# Nanobody substitutions against an L7ae family protein

The target is a 50S ribosomal protein L7ae family protein from Thermotogota.

Target sequence: MGFEGYYEIKKDQELAGFLGIAAKTKKIVVGKDHIKSYLKTPKITKKLLILACDISEGQKKDWMHRGSYAGAKILYLCHTPKTLLAKAIGKTEVSAVAIADDRLIDGLVAKLGLS

Starting nanobody, numbered sequentially along the chain: DVQLVESGGGLVQAGGSLRLSCAASGFTIDDAVMYWGRQAPGKGREWVSGINYKLDVVAYASSVKGRFTISRDNAKNTLYLQMNNLKPEDTALYYCVKGLGRSLDFNDFDEGFAYWGQGTQVTVSS

The predicted pose of the binder on its target:
Amino acid sequence: MGFEGYYEIKKDQELAGFLGIAAKTKKIVVGKDHIKSYLKTPKITKKLLILACDISEGQKKDWMHRGSYAGAKILYLCHTPKTLLAKAIGKTEVSAVAIADDRLIDGLVAKLGLS
Amino acid sequence: DVQLVESGGGLVQAGGSLRLSCAASGFTIDDAVMYWGRQAPGKGREWVSGINYKLDVVAYASSVKGRFTISRDNAKNTLYLQMNNLKPEDTALYYCVKGLGRSLDFNDFDEGFAYWGQGTQVTVSS
């Protein structure tokens, strides 16, 4: 029983503005090795990871395991493929994005109605 | 008065499917955090799935992820649980639950501050 920290976002188009702001303020982490390092950083106490809907099942399981060990909230965007996620942050293709700012994470958590 | 009336339970063979319904009254379901919970014989209550009204954010217990789907029909004020690929360990009394707060909160799920229906029995035979 217990909380997994994994959430599926159905109305995920509403997150495009948030992602744009996070990218413009340089509060995002992209790239497999950079996100792994972010998840392993003890001083980062609030961790949040956003996954595209067309990420492979293997990649999804890997991020869920790594995120769970790190105490991260994990958001799966049900209708946002890698190309649209990348567009929201000014990149070409991105399967996962982490948020490196407590205030942005708190704002998103509130917007999503999470505790 | 908040009332929650579950239906759609029954006896089904392993691998089968059922769709549970929860007719809500006394409040508007599209302005509430809603859950499905269950209690197997001789066990404590556990959460199965939750959905909030903000951006239709949903969560599932790991034991049911990929097999169960929570949804709602705001026009009918009704919550649903589509259960596929049922297993004997899914046998339980299934409850519709209205949360007291505005956020999905599974830490306080079994607290006395939430509204619970009477439940609908699901029995999965091997």
């Amino acid at each position: 029983m217990g909380f997994e920290g994994y959430y599926e976002i159905k109305k995920d188009q509403e997150l495009a503005g948030f992602l744009g702001i996070a990218a413009k303020t340089k509060k995002i982490v992209v790239g497999k090795d950079h996100i792994k390092s972010y998840l392993k950083t003890p001083k980062i106490t609030k961790k949040l990871l956003i996954l595209a809907c067309d990420i492979s099942e293997g990649q999804k399981k890997d991020w869920m395991h790594r995120g769970s060990y790190a105490g991260a909230k994990i958001l799966y965007l049900c209708h946002t493929p890698k190309t649209l996620l990348a567009k929201a942050i000014g990149k070409t293709e991105v399967s996962a994005v982490a948020i490196a700012d407590d205030r942005l994470i708190d704002g998103l958590v509130a917007k999503l109605g999470l505790s | 008065d908040v009332q929650l009336v579950e239906s759609g339970g029954g006896l089904v063979q392993a691998g089968g499917s059922l769709r549970l319904s929860c007719a809500a009254s006394g409040f508007t379901i599209d302005d509430a955090v809603m859950y499905w919970g269950r209690q197997a014989p001789g066990k404590g209550r556990e959460w199965v799935s939750g959905i909030n009204y903000k951006l239709d954010v949903v969560a599932y217990a790991s034991s049911v992820k990929g097999r169960f789907t929570i949804s709602r029909d705001n026009a009918k004020n009704t919550l649903y649980l589509q259960m596929n690929n049922l297993k004997p360990e899914d046998t339980a009394l299934y409850y519709c639950v209205k949360g007291l707060g505005r956020s999905l909160d599974f830490n306080d799920f079994d607290e006395g501050f939430a509204y619970w229906g009477q439940g609908t029995q699901v029995t999965v035979s091997s």

All structures and binding effects described here are computed, and none is measured.

## CDR2 and the target's strand and loops

The first design, V57M, is disfavored by the calculation. In CDR2, V57 sits against target Y7, I9 and L112, and methionine keeps these while reaching L114. Binder L55 gains contacts too, but binder L104 loses target Y7. The longer chain may crowd a site that valine already fills, and the starting sequence remains the working design.

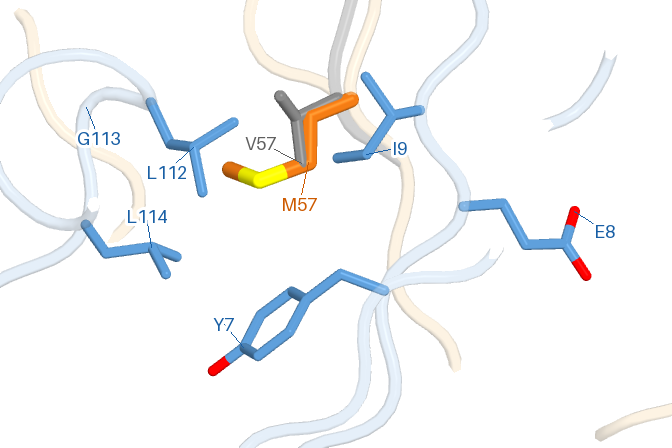
V57M, with the old side chain in gray, the new one in orange and target residues, including Y7, I9, L112 and L114, in blue. The close-ups each come from a single predicted structure, whose polar contacts are dashed; the text goes by what most predictions agree on, which may be fewer bonds.

D56E, also in CDR2, gives a predicted gain. Aspartate contacts only K10 in a target loop, whereas glutamate reaches both K10 and K11, although binder K54 loses target L112. The extra methylene probably places the negative charge better beside the lysines. D56E enters the working design.

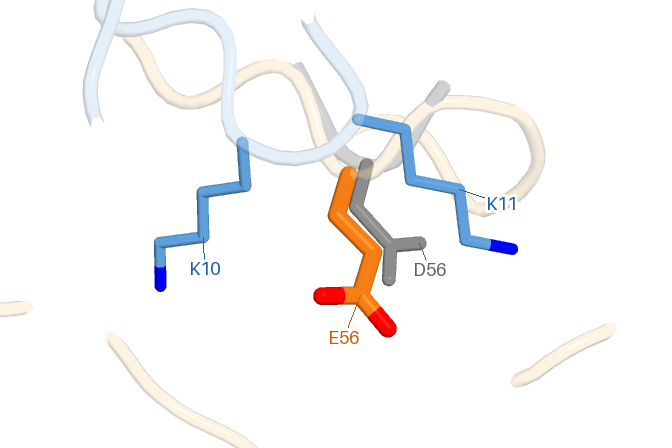
D56E beside target K10 and K11.

With N52L, predicted affinity falls. The CDR2 asparagine hydrogen bonds to the backbone of target L112 and G113. Leucine is similar in size but cannot form those bonds and merely rests against G113, which likely explains the loss. N52 stays.

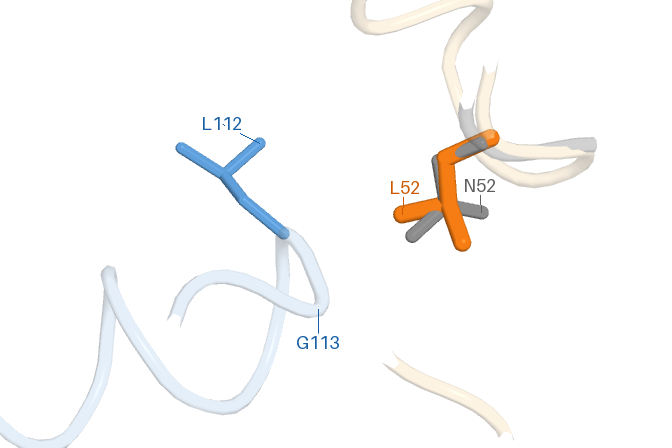
N52L with target L112 and G113.

V57I is predicted to be deleterious. Isoleucine retains target Y7 and I9 but loses L112. Binder N52 also loses its bond to target L112, and binder L55 its hold on target K11, while binder F106 gains target Y7. Even one added carbon seems to unsettle the neighboring CDR2 contacts, so valine is kept.

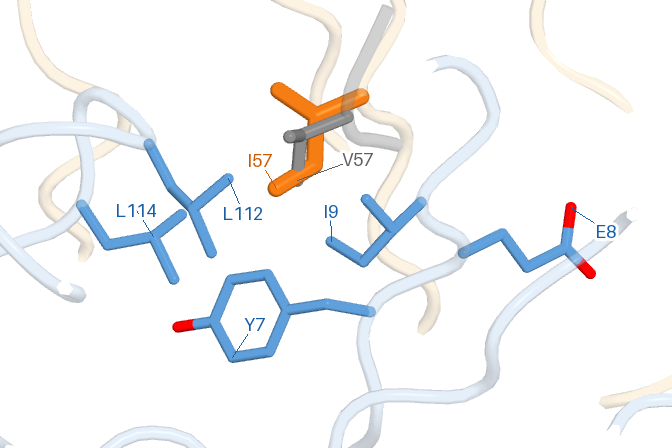
V57I among target Y7, E8, I9, L112 and L114.

## CDR3 and the target's tail

D105L brings a predicted loss and is dropped. Both side chains only graze S115, the last residue of the target sequence, but binder L104 loses its backbone hydrogen bond to that serine. Replacing a charged group with a hydrophobic one may disturb how this part of CDR3 sits.

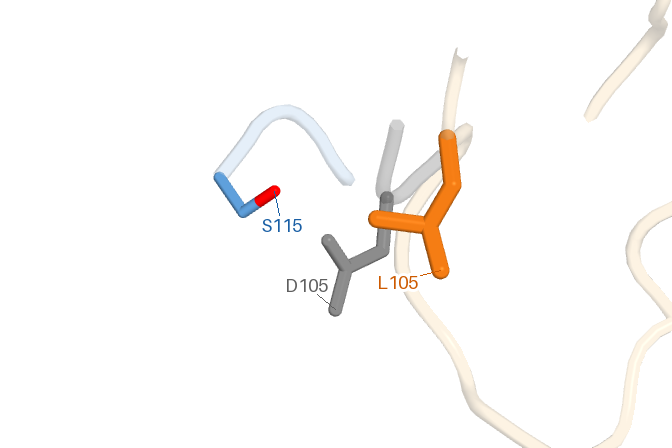
D105L near target S115.

For L104S, the prediction is neutral. Serine keeps the backbone hydrogen bond with target G113 but gives up the contact with L114 and the bond to S115. New contacts may compensate, as binder K54 meets target L112 and G113 and binder F106 meets target Y7. The working design keeps leucine, though its side chain appears dispensable.

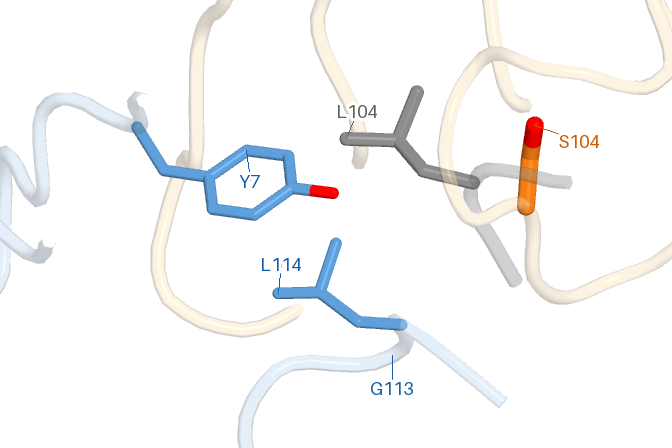
L104S with target Y7, G113 and L114.

## The target's N-terminal segment

The calculation disfavors A59Y. This CDR2 alanine lies against target F3 and Y7, and tyrosine keeps both and adds G5. The added contact does not account for the result, though the ring may be too bulky beside two target aromatics. Alanine is retained.

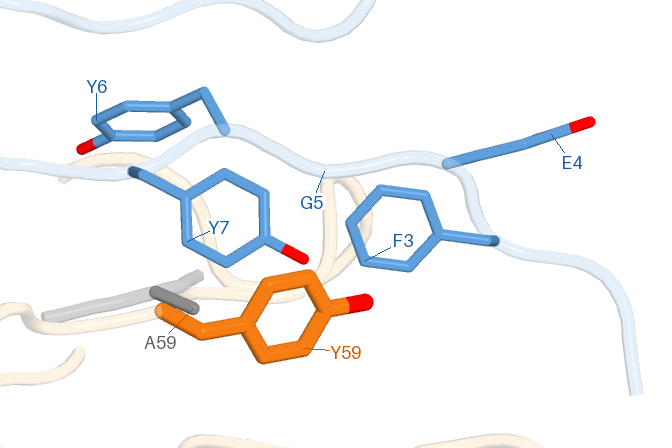
A59Y along the target segment from F3 to Y7.

## The tail at S115

D105E leaves predicted affinity about unchanged and is not adopted. Glutamate, like aspartate, has only a marginal contact with target S115. Set beside D105L, this suggests that an acidic or polar character matters more here than exact length.

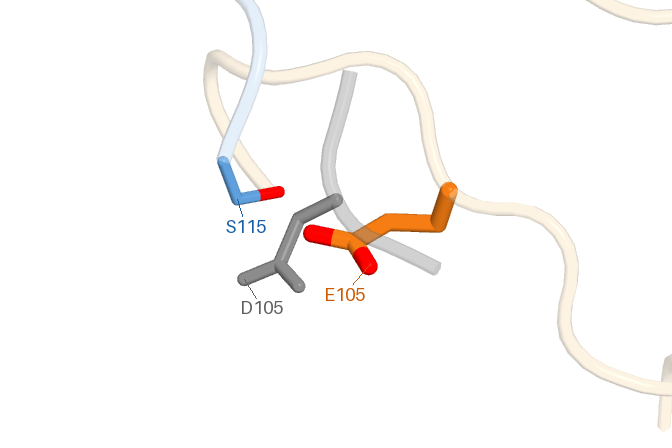
D105E near target S115.

## CDR2 between the strand and the helices

V57R produces a large predicted loss. Arginine forms a salt bridge with target E14 and hydrogen bonds to the L112 backbone, but it abandons Y7 and I9. Binder L55 also loses target K11 and E14. The new polar bonds apparently cannot repay the lost hydrophobic packing and the disruption nearby, and V57 stays.

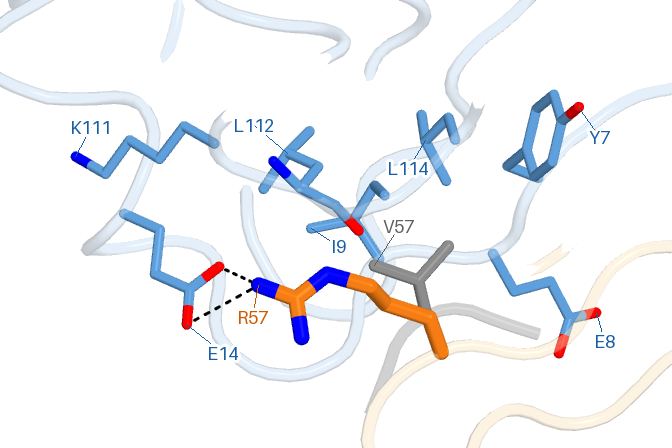
V57R with target residues including Y7, I9, E14 and L112.

L55E is predicted to be neutral. Leucine shares a backbone hydrogen bond with target K11 and lies against K11, E14, K111 and L112, while glutamate only brushes K10. Bonds from binder N52 to target L112 and from binder L104 to target S115 also disappear, as does binder E56's contact with target K10. A new salt bridge from E56 to target K11 and a contact from binder F106 to target Y7 may offset this, but the contacts do not fully explain the tie. Leucine remains.

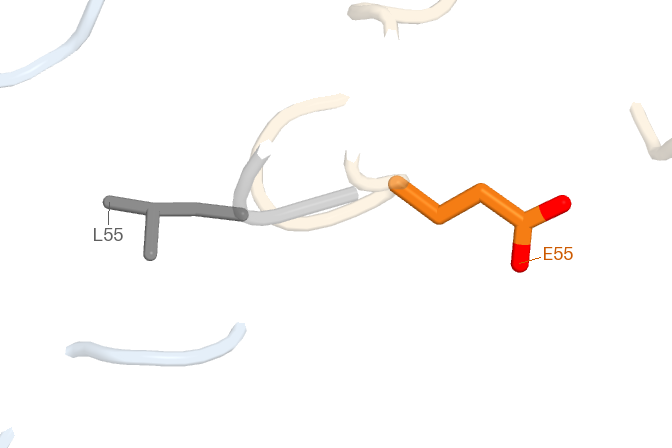
L55E, with the old binder overlaid on the new pose and no target residue near enough to draw.

Predicted affinity rises with V58I. Both residues share a backbone hydrogen bond with E8 in the target strand and contact K10, and isoleucine actually loses valine's packing against E8. The contacts offer no clear reason, though the larger side chain may cover the aliphatic part of K10 better while still suiting a strand. The working design now carries D56E+V58I.

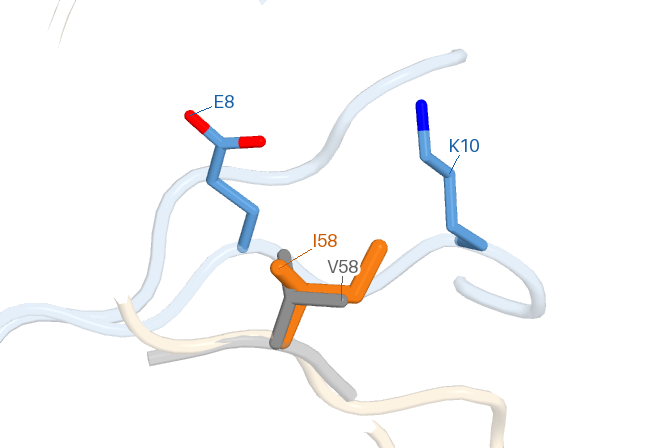
V58I beside target E8 and K10.

L55Y yields no clear predicted change and is not carried forward. Tyrosine preserves the backbone bond with target K11 and the contacts with E14, K111 and L112. It adds a hydrogen bond to K111, but no longer leans on K11, and binder N52 loses its bond to target G113. There is evidently room for a ring in the model, without a net benefit.

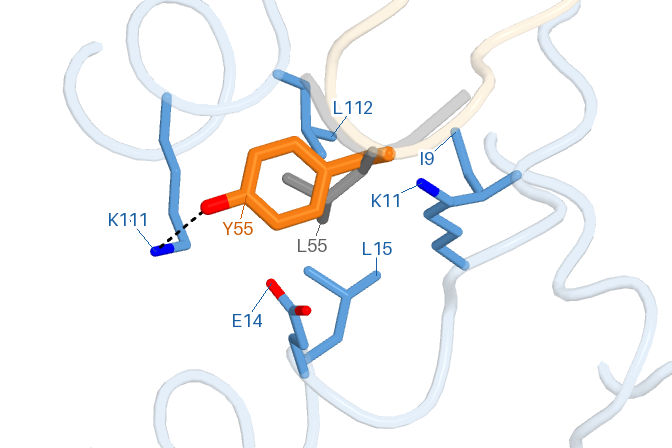
L55Y among target residues including K11, E14, K111 and L112.

## CDR3 and CDR1 outside the contact surface

E111D, in the binder's CDR3, is disfavored by the calculation and is dropped. Neither acid has a lasting contact with the target, and the only change is that binder S103 gains target L114. The contacts leave the loss unexplained; an effect on the loop's shape is possible.

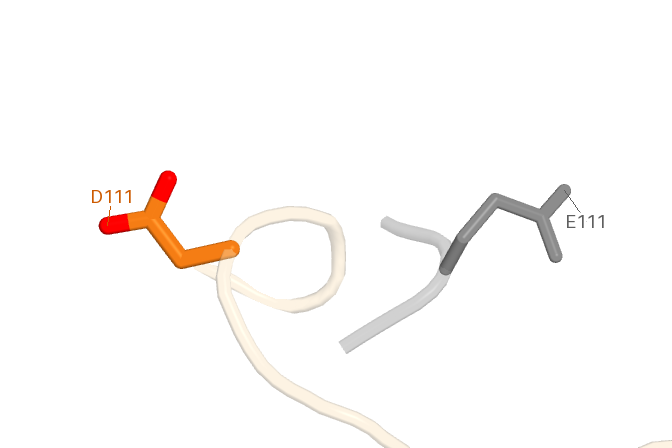
Binder E111D, with the old binder overlaid on the new pose and no target residue near enough to draw.

A32Y is predicted to be strongly deleterious. This CDR1 position makes no persistent target contact with either side chain, yet binder N52 loses its bond to target G113. The ring may push on neighboring binder loops and act indirectly. Alanine stays.

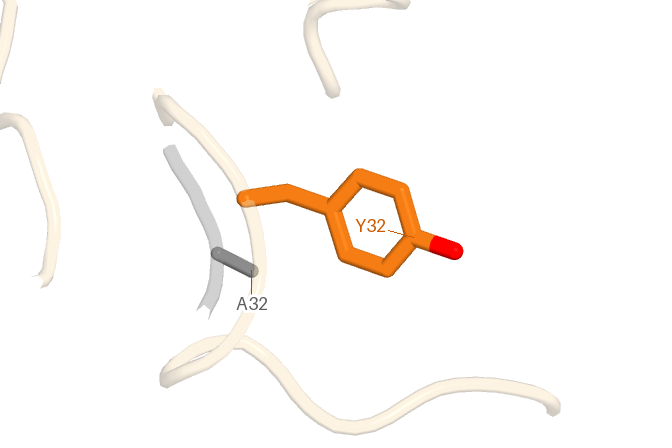
A32Y, with no target residue near enough to draw.

## CDR2 and CDR3 at the target's C-terminal end

With L55V, predicted affinity falls sharply, so leucine is kept. Valine retains the backbone bond with target K11 and the contacts with K11, E14 and L112, while trading K111 for I9. Losing K111 is unlikely to be the whole cause, since L55E loses it too with no predicted cost on an earlier working design. Unlike leucine, glutamate and tyrosine, valine branches at the beta carbon, which may suit the local backbone poorly.

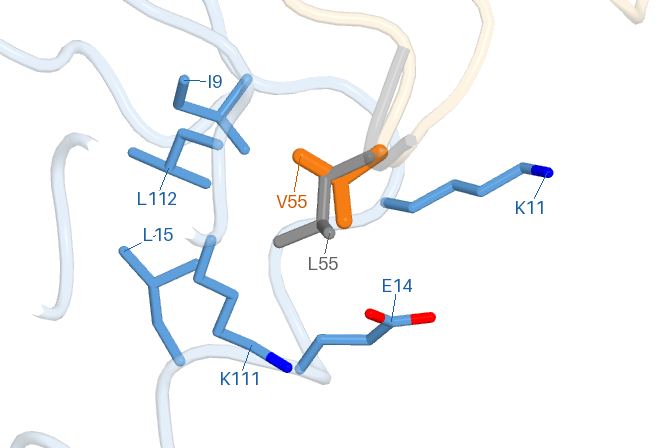
L55V with target residues including I9, K11, E14, K111 and L112.

D105L, now on the D56E+V58I working design, gives a large predicted loss. The faint contact with target S115 vanishes, as does binder N52's bond to target G113. Leucine is disfavored on both backgrounds, consistent with an indirect role for the acid, which is retained.

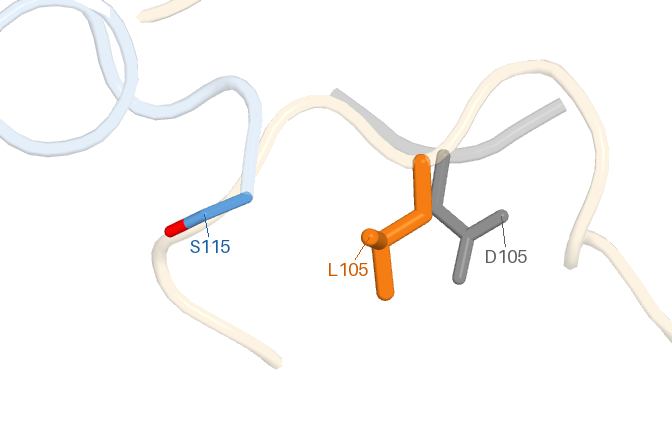
D105L on the D56E+V58I background, near target S115.

V57M on this same working design is strongly disfavored by the calculation. Methionine again adds target L114 to Y7, I9 and L112, and binder Y60 gains a backbone hydrogen bond with target Y6 and contacts with Y6 and E8. Binder N52, however, loses its bond to target L112. As with isoleucine and arginine, a larger residue seems to shift the surrounding contacts at a net cost, and valine stays.

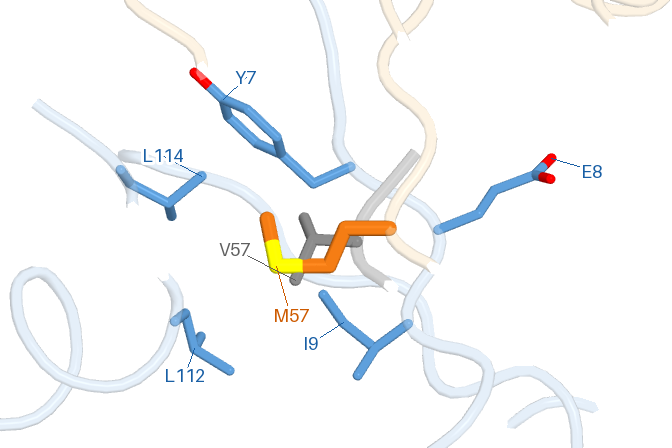
V57M on the D56E+V58I background, among target Y7, E8, I9, L112 and L114.

## The resulting complex

The best design overall is D56E+V58I. It is predicted to bind better than the starting nanobody, and its modelled interface is moderately confident.

Final sequence: DVQLVESGGGLVQAGGSLRLSCAASGFTIDDAVMYWGRQAPGKGREWVSGINYKLEVIAYASSVKGRFTISRDNAKNTLYLQMNNLKPEDTALYYCVKGLGRSLDFNDFDEGFAYWGQGTQVTVSS

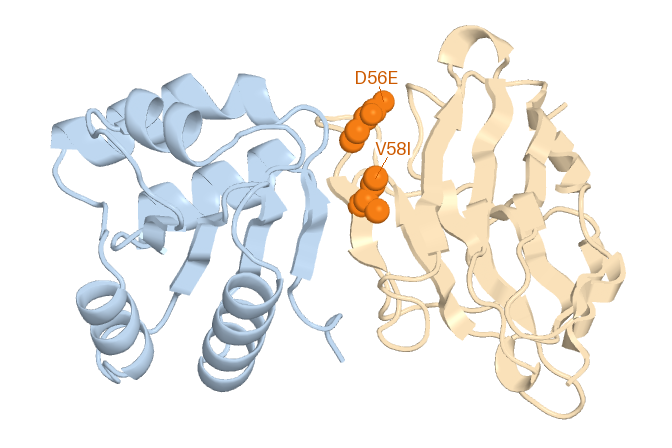
The whole final complex, with the target in pale blue, the binder in pale orange and the D56E and V58I side chains as orange spheres.

## What the predictions favor

CDR2 carries most of the modelled interface, with binder L55, E56 and I58 making backbone hydrogen bonds to target K11, K10 and E8. The predictions favor glutamate at 56, beside the target's lysines, and isoleucine at 58. They favor a compact valine at 57 against target Y7, I9 and L112, a small alanine at 59, and asparagine at 52 to bond with the backbone of target L112 and G113. Position 55 accepts leucine, tyrosine or glutamate.

CDR3 holds the target's tail largely through the backbone of position 104, where leucine and serine fare alike, and either acid serves at 105. Binder F106 and framework residues S62 and K65 contact the target's N-terminal segment but are untested.

The calculation argues against larger side chains at 57, tyrosine at 32 or 59, leucine at 52 or 105, valine at 55 and aspartate at binder position 111. Added contacts alone are a poor guide here, and even positions that never steadily touch the target can lower predicted affinity.